Scientist: The target is a PfkB family carbohydrate kinase from Pseudomonadota.

Target sequence: MSLQAITVTLNPAIDQTIQLEHLQPGAVHRASSVRNDAGGKGINVAACLADWGSQVAALGVLGVGNAGVFKALFRERGIADHCQRVAGETRTNLKLVDARSNDTTDINLPGLRLGPAHLQGVADHLAPLLRPGLPVVLSGSLPAGLPDDRWLALPAQASAARARVLRDPSGMPLA

Starting binder: MSDAEEREELFDLFVIVVIFFGDGYAEFREIAEEIRKNPGGVVPKFRRMLEELRSDGEYPEEVEEALERLIEMLR

In silico complex, binder last:
């Protein structure tokens, strides 16, 4: 079966949800549960499109140290894994859920820093997949390490191949 | 409109909605599966999203239009 969509996630996350009875600054806490979910806007789009019944390729960058959550999602949903692996860990967004107040406190950890070689790596993975009319979804935050406008090479590459570039409707950095 | 054109339109509309709302919405994965299996059954979920969108002071018209069209096409 042929590929029906591509998503590109340049700054994915692991969403780690930690259940606590009551969050008190300065105290030692013991979580009642911890859940890790693959995250990042483009990763979520890929999962949704796969559940829609599309043959989807996920491109982007994953840290080797904690890629397992993403690999499990890709395997479970039949998503073609075209993500570049790099040393280190994909960022974790901690969500501390206070059961007493029903409030959530977020702590977003820093992500991967990517350079020109990583941009080129994503471009190289993208090139053989592109064809006219293919939807290419480019959404989510950009990683540290390069000026944001350097990443515009990716939507430009997709447009030059006459793919259908789909972006965040709320106004975005990848214009 | 042909079936192929209808499927392509539904896909594009759904992608717009998922990109806008999908950050933090785990239920979108369930909606995607339901659209394929029971398209009329997801309409109430899209109506709730539309109501939520309109309750905010400012929102992209493209998202409102996508939700309205999804509701019409899946009804």
């Amino acid at each position: 079966m042929s590929l029906q969509a591509i998503t590109v996630t340049l700054n994915p996350a692991i969403d780690q949800t930690i259940q606590l009875e009551h969050l008190q600054p300065g105290a030692v806490h013991r979580a009642s549960s911890v859940r890790n979910d693959a995250g990042g806007k483009g990763i979520n789009v890929a999962a949704c499109l796969a559940d829609w019944g599309s043959q989807v390729a996920a491109l982007g960058v994953l840290g080797v140290g904690n890629a397992g959550v993403f690999k499990a999602l890709f395997r479970e949903r039949g998503i073609a894994d075209h993500c570049q692996r790099v040393a280190g860990e994909t960022r974790t967004n901690l969500k501390l859920v206070d059961a007493r107040s029903n409030d959530t406190t977020d702590i977003n950890l820093p992500g991967l820093r990517l350079g020109p070689a990583h941009l080129q790596g994503v471009a190289d993975h993208l090139a053989p997949l592109l064809r006219p009319g293919l939807p290419v979804v480019l959404s989510g935050s950009l990683p540290a390490g390069l000026p944001d406008d350097r990443w515009l090479a990716l939507p430009a590459q997709a447009s030059a191949a006459r793919a259908r570039v789909l972006r965040d409707p709320s106004g975005m950095p990848l214009a | 409109m042909s079936d192929a054109e209808e499927r392509e339109e539904l896909f594009d509309l759904f992608v717009i909605v998922v990109i806008f709302f999908g950050d933090g919405y785990a239920e979108f994965r369930e909606i995607a599966e339901e659209i394929r299996k029971n398209p009329g059954g997801v309409v109430p979920k899209f109506r709730r999203m539309l109501e939520e969108l309109r309750s905010d002071g400012e929102y992209p018209e493209e998202v409102e239009e996508a939700l309205e069209r999804l509701i019409e096409m899946l009804r």

All structures and outcomes here are computed, not measured.

What is the expected effect of the binder mutations Ile19Leu/Glu33Lys?

Colleague: They are expected to enhance binding greatly, giving our working design. Leu19 keeps a backbone hydrogen bond to target Lys41 and trades Pro169 for packing against Lys41, Val45 and Arg167. Lys33 meets target Asp51, which glutamate only grazed. Better fit and charge pairing could both contribute, although Lys33 also lies near the target's positive Arg77.

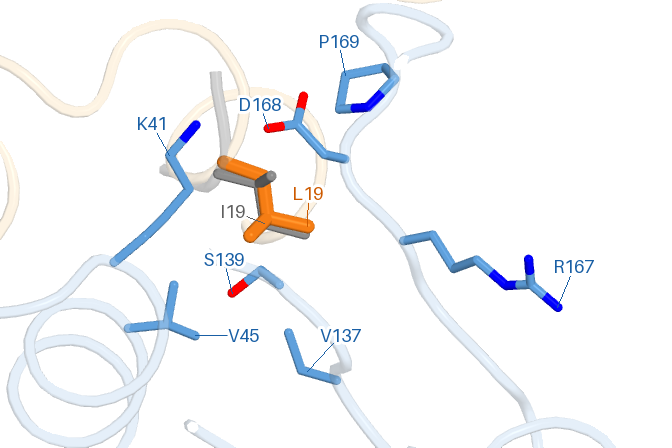
Ile19Leu, old side chain gray and new orange, with target residues including Lys41, Val45 and Val137 in blue. The close-ups each come from a single predicted structure, whose polar contacts are dashed; the text counts only contacts that most of the models share.

Scientist: What does Ile16Val/Phe28Tyr do to affinity?

Colleague: It lowers predicted affinity, so we keep the working design. Val16 rests on target Pro169, while Tyr28, like phenylalanine, hardly reaches target Cys48. Binder Arg36 loses a hydrogen bond to the backbone of target Trp52, but the contacts offer no clear explanation.

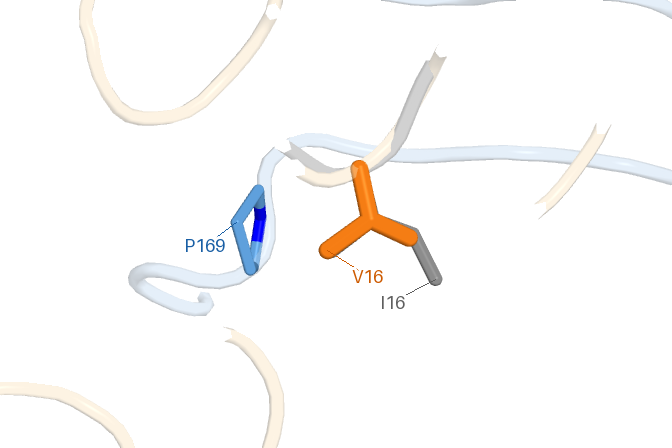
Ile16Val beside target Pro169.

Scientist: Is Leu10Ile/Ile35Met likely to make the binder stickier?

Colleague: Yes, likely stickier, and both carry forward. These positions, on the first and second helices, contact target Trp52 before and after. Binder Phe11 gains target Ala5 and Leu166, and binder Val15 gains Val45. The hydrophobic face may settle more snugly, though neither mutation can be credited alone.

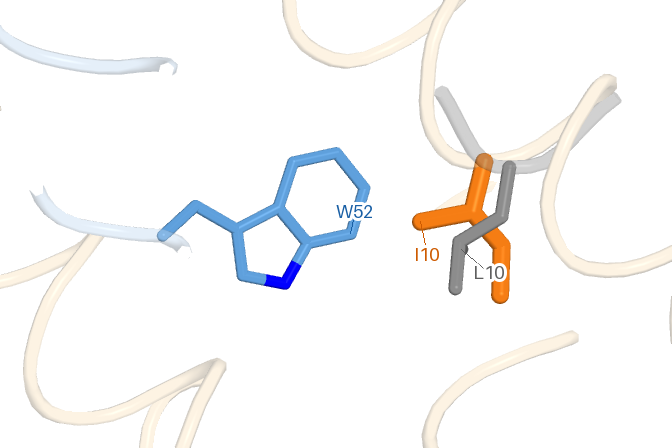
Leu10Ile beside target Trp52.

Scientist: How would you categorise Ile16Leu/Glu62Trp?

Colleague: As affinity-neutral in the predictions, so it isn't adopted. Trp62, on the fourth helix, covers target Asp168 and Pro169, which glutamate scarcely reached. However, binder Leu16 and Val63 come away from Pro169, so gains and losses may cancel.

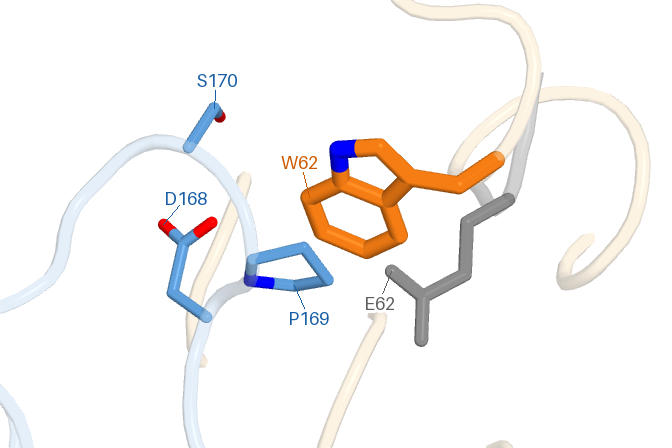
Glu62Trp with target Asp168, Pro169 and Ser170.

Scientist: How should Asp12Glu affect binding?

Colleague: It is expected to diminish binding, and we drop it. Glu12 preserves the salt bridge to target Arg164 but loses aspartate's contact with Leu166, while binder Glu8 loses its own bridge to Arg164. The extra methylene seems to fit poorly beside these target strands.

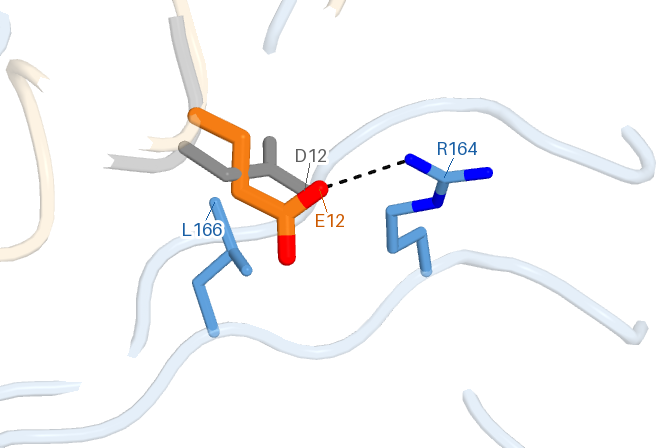
Asp12Glu with target Arg164 and Leu166.

Scientist: What happens to affinity with Asp12Glu/Arg36Ala?

Colleague: Predicted affinity falls, so the working design stands. Glu12 again misses target Leu166, and Ala36 keeps target Trp52 but cannot reach Gly53 as arginine did. Since Asp12Glu is unfavorable alone, this round says little about Arg36.

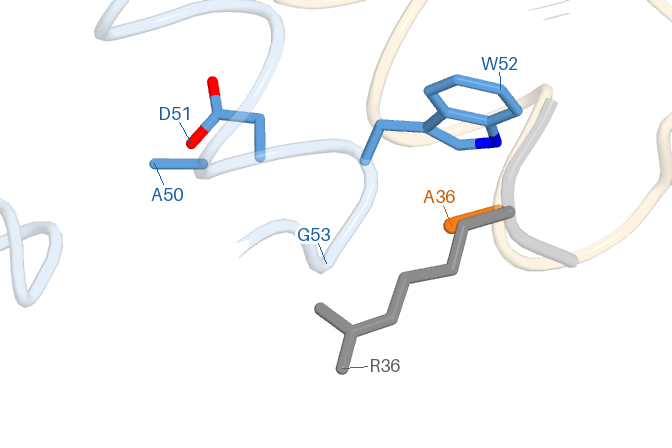
Arg36Ala with target Asp51, Trp52 and Gly53.

Scientist: Would Glu58Arg make it stickier?

Colleague: No, binding is likely unchanged, and Glu58 stays. Neither side chain makes lasting contact with the target from this loop, which presumably explains why reversing the charge matters so little.

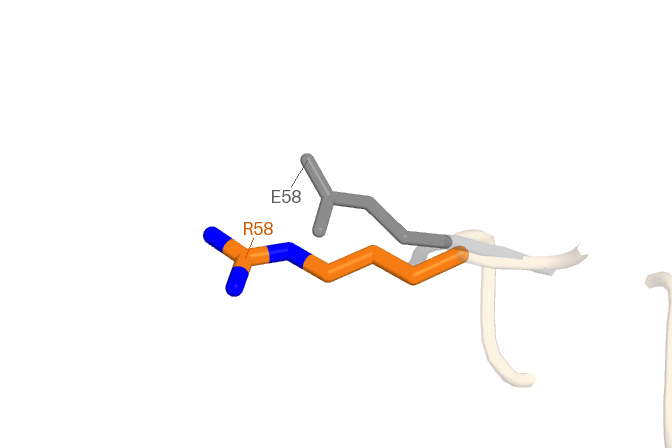
Glu58Arg, with no target residue near enough to draw.

Scientist: Which category does Val15Ile fall into?

Colleague: Affinity-reducing, by prediction, so valine remains. Val15 nestles among target Val45, Leu49, Val137 and Leu166. Isoleucine keeps the last three but loses Val45, and binder Phe11 slips off Leu166. This hydrophobic pocket appears to have little room for another carbon.

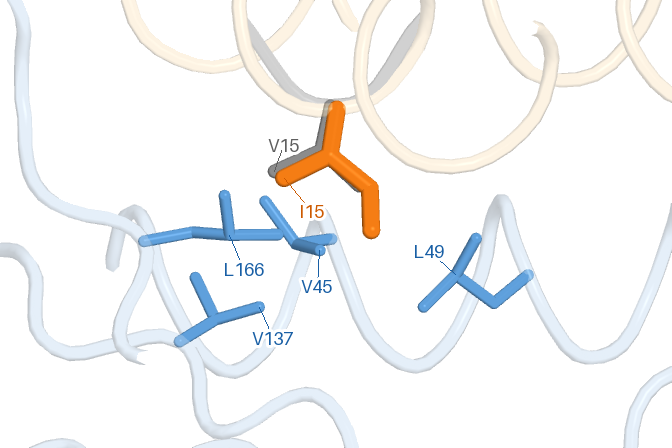
Val15Ile among target Val45, Leu49, Val137 and Leu166.

Scientist: What should we expect from Glu8Lys/Met35Gln?

Colleague: Much weaker predicted binding, and both are discarded. Lys8 gives up the salt bridge to target Arg164 and merely brushes Gly133. Gln35 still touches target Trp52, but brings a polar amide to that ring. Like-charge repulsion and poorer hydrophobic packing are both plausible causes.

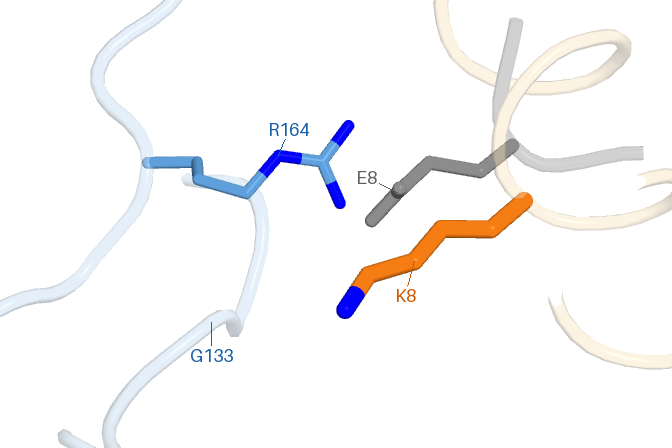
Glu8Lys with target Gly133 and Arg164.

Scientist: Does Arg29Asn move affinity?

Colleague: Not meaningfully; modelled affinity holds steady, and we retain arginine. Arg29 lies against target Cys48 but near the like-charged Arg77, whereas asparagine only skims that area. Relief from repulsion may offset the lost packing.

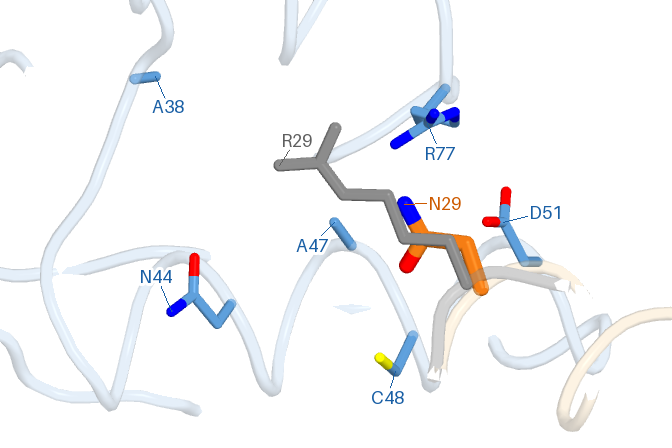
Arg29Asn near target Ala47, Cys48, Asp51 and Arg77.

Scientist: Is Asp12Phe/Glu62Ala likely to be stickier?

Colleague: No, likely far less sticky, so the working design is unchanged. Phe12 touches target Arg164 and Leu166 but cannot form aspartate's salt bridge, and binder Glu8 loses its bridge too. Ala62 gives up only a glancing contact with target Pro169, so I suspect position 12.

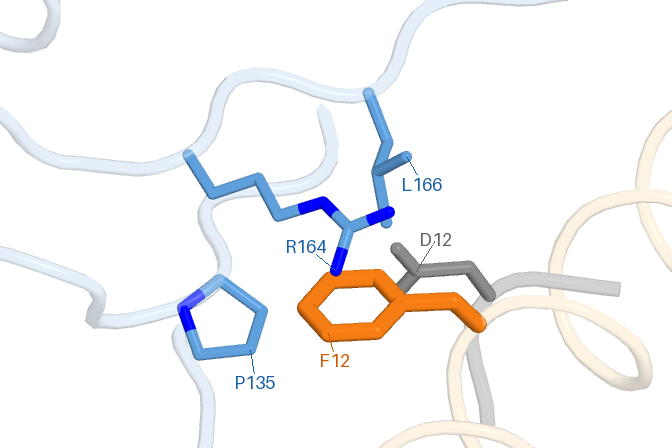
Asp12Phe with target Pro135, Arg164 and Leu166.

Scientist: How would you classify Ile10Ala/Val18Ala?

Colleague: It is predicted to be affinity-reducing, and we leave it behind. Ile10 leans on target Trp52 and Val18 on target Val45, and the alanines hardly reach either. Less buried hydrophobic surface probably explains it, though the two effects aren't separated.

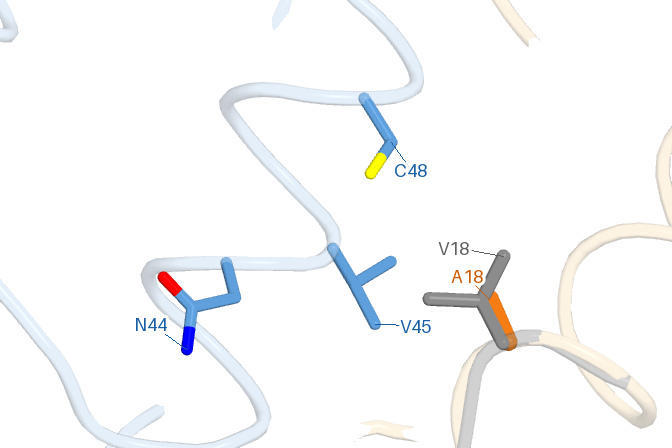
Val18Ala with target Asn44, Val45 and Cys48.

Scientist: What effect is expected from Arg7Val/Lys33Asn?

Colleague: It should diminish binding sharply, so neither is kept. Val7 loses arginine's contact with target Trp52, and Asn33 only grazes target Asp51, where lysine sat closely. Both positions may need a long, positive side chain, but either could dominate the loss.

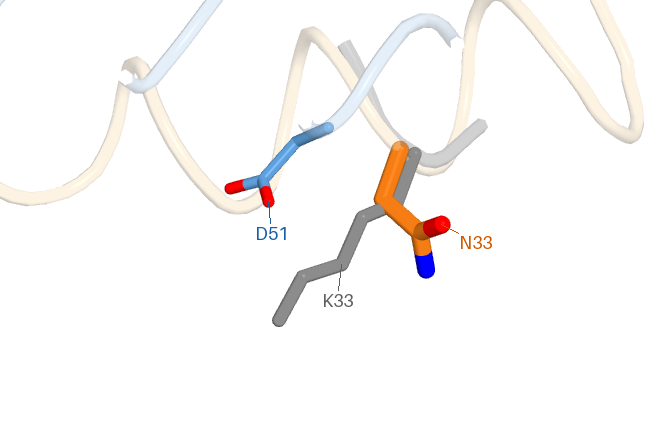
Lys33Asn beside target Asp51.

Scientist: What does Phe11Trp/Ile16Leu do to affinity?

Colleague: It lowers computed affinity greatly, and we pass over it. Trp11 keeps phenylalanine's partners and adds a hydrogen bond to target Ser54, while Leu16 stays on Pro169. Yet binder Val15 loses target Leu166, and binder Ala32 loses Asp51 and Trp52. The bulky ring may pry the surfaces apart, though Leu16 could contribute.

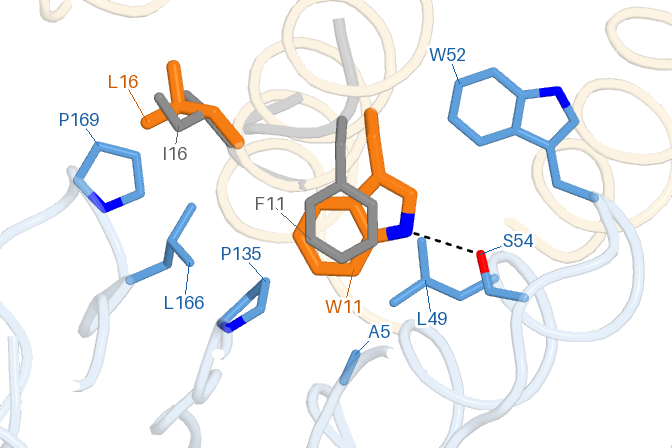
Phe11Trp/Ile16Leu with target residues including Trp52, Ser54, Leu166 and Pro169.

Scientist: Might Ile10Val/Val18Arg make it stickier?

Colleague: No, it is likely about the same, and isn't taken up. Val10 still reaches target Trp52, while Arg18 exchanges target Val45 for Asn44 and Cys48. Unlike the alanines, both keep substantial contact, which may explain the tolerance.

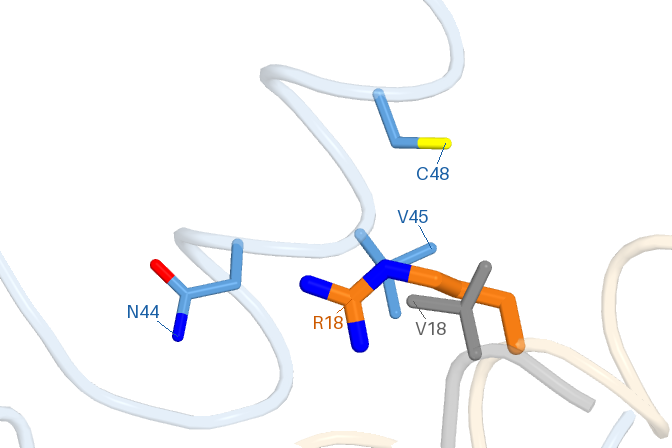
Val18Arg with target Asn44, Val45 and Cys48.

Scientist: And how would you categorise Phe11Arg?

Colleague: Affinity-enhancing in the predictions, and it joins the working design. Arg11 keeps target Trp52 and Pro135 but gives up Ala5, Leu49 and Leu166, and binder Glu8 loses its salt bridge. Meanwhile binder Arg7 gains a hydrogen bond to the Trp52 backbone. A flexible side chain may seat the helix better than a ring, but the contacts don't fully explain the gain.

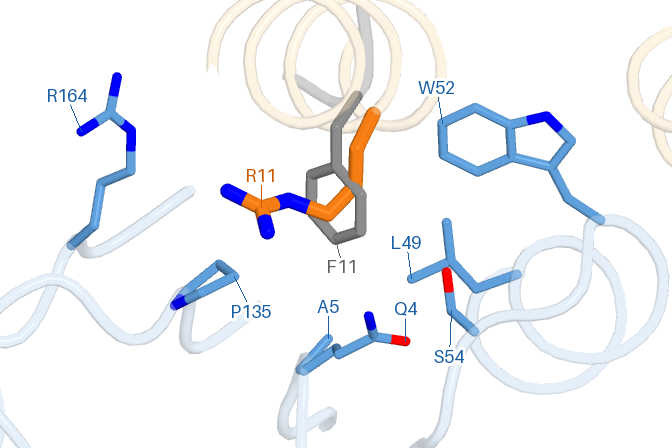
Phe11Arg with target residues including Trp52, Pro135 and Arg164.

Scientist: Which design is best overall?

Colleague: The one carrying Leu10Ile/Phe11Arg/Ile19Leu/Glu33Lys/Ile35Met. It is predicted to bind far better than the starting binder, with a confidently modelled interface.

Final binder: MSDAEEREEIRDLFVIVVLFFGDGYAEFREIAKEMRKNPGGVVPKFRRMLEELRSDGEYPEEVEEALERLIEMLR

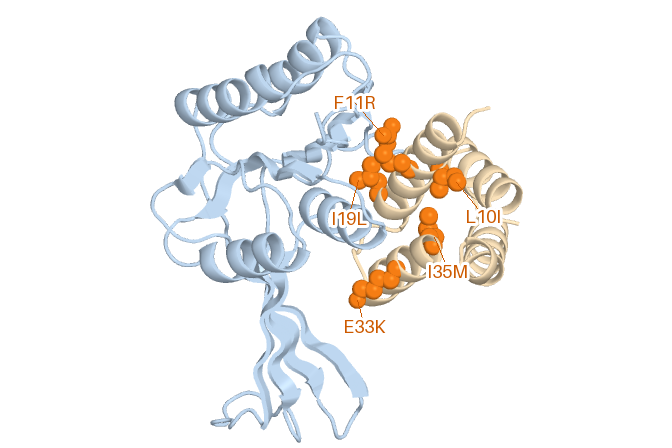
The final complex, target pale blue and binder pale orange, with mutated side chains as orange spheres.

Scientist: So what does this target want from a binder?

Colleague: The predictions favor surrounding target Trp52 with hydrophobic side chains at binder positions 10 and 35 and arginines at 7 and 11. They favor compact Val15 in the pocket of target Val45, Leu49, Val137 and Leu166, with Leu19 alongside. Binder Asp12 suits target Arg164, and Lys33 suits target Asp51. Several of these preferences come from paired mutations, so their individual weights are uncertain.

The predictions argue against enlarging positions 12 or 15, trimming 10 and 18 together to alanine, or shortening 7 and 33 together, and probably against tryptophan at 11 or combining lysine at 8 with glutamine at 35. Positions 29 and 58 look tolerant. Fit and charge placement seem to matter more than simply adding contacts.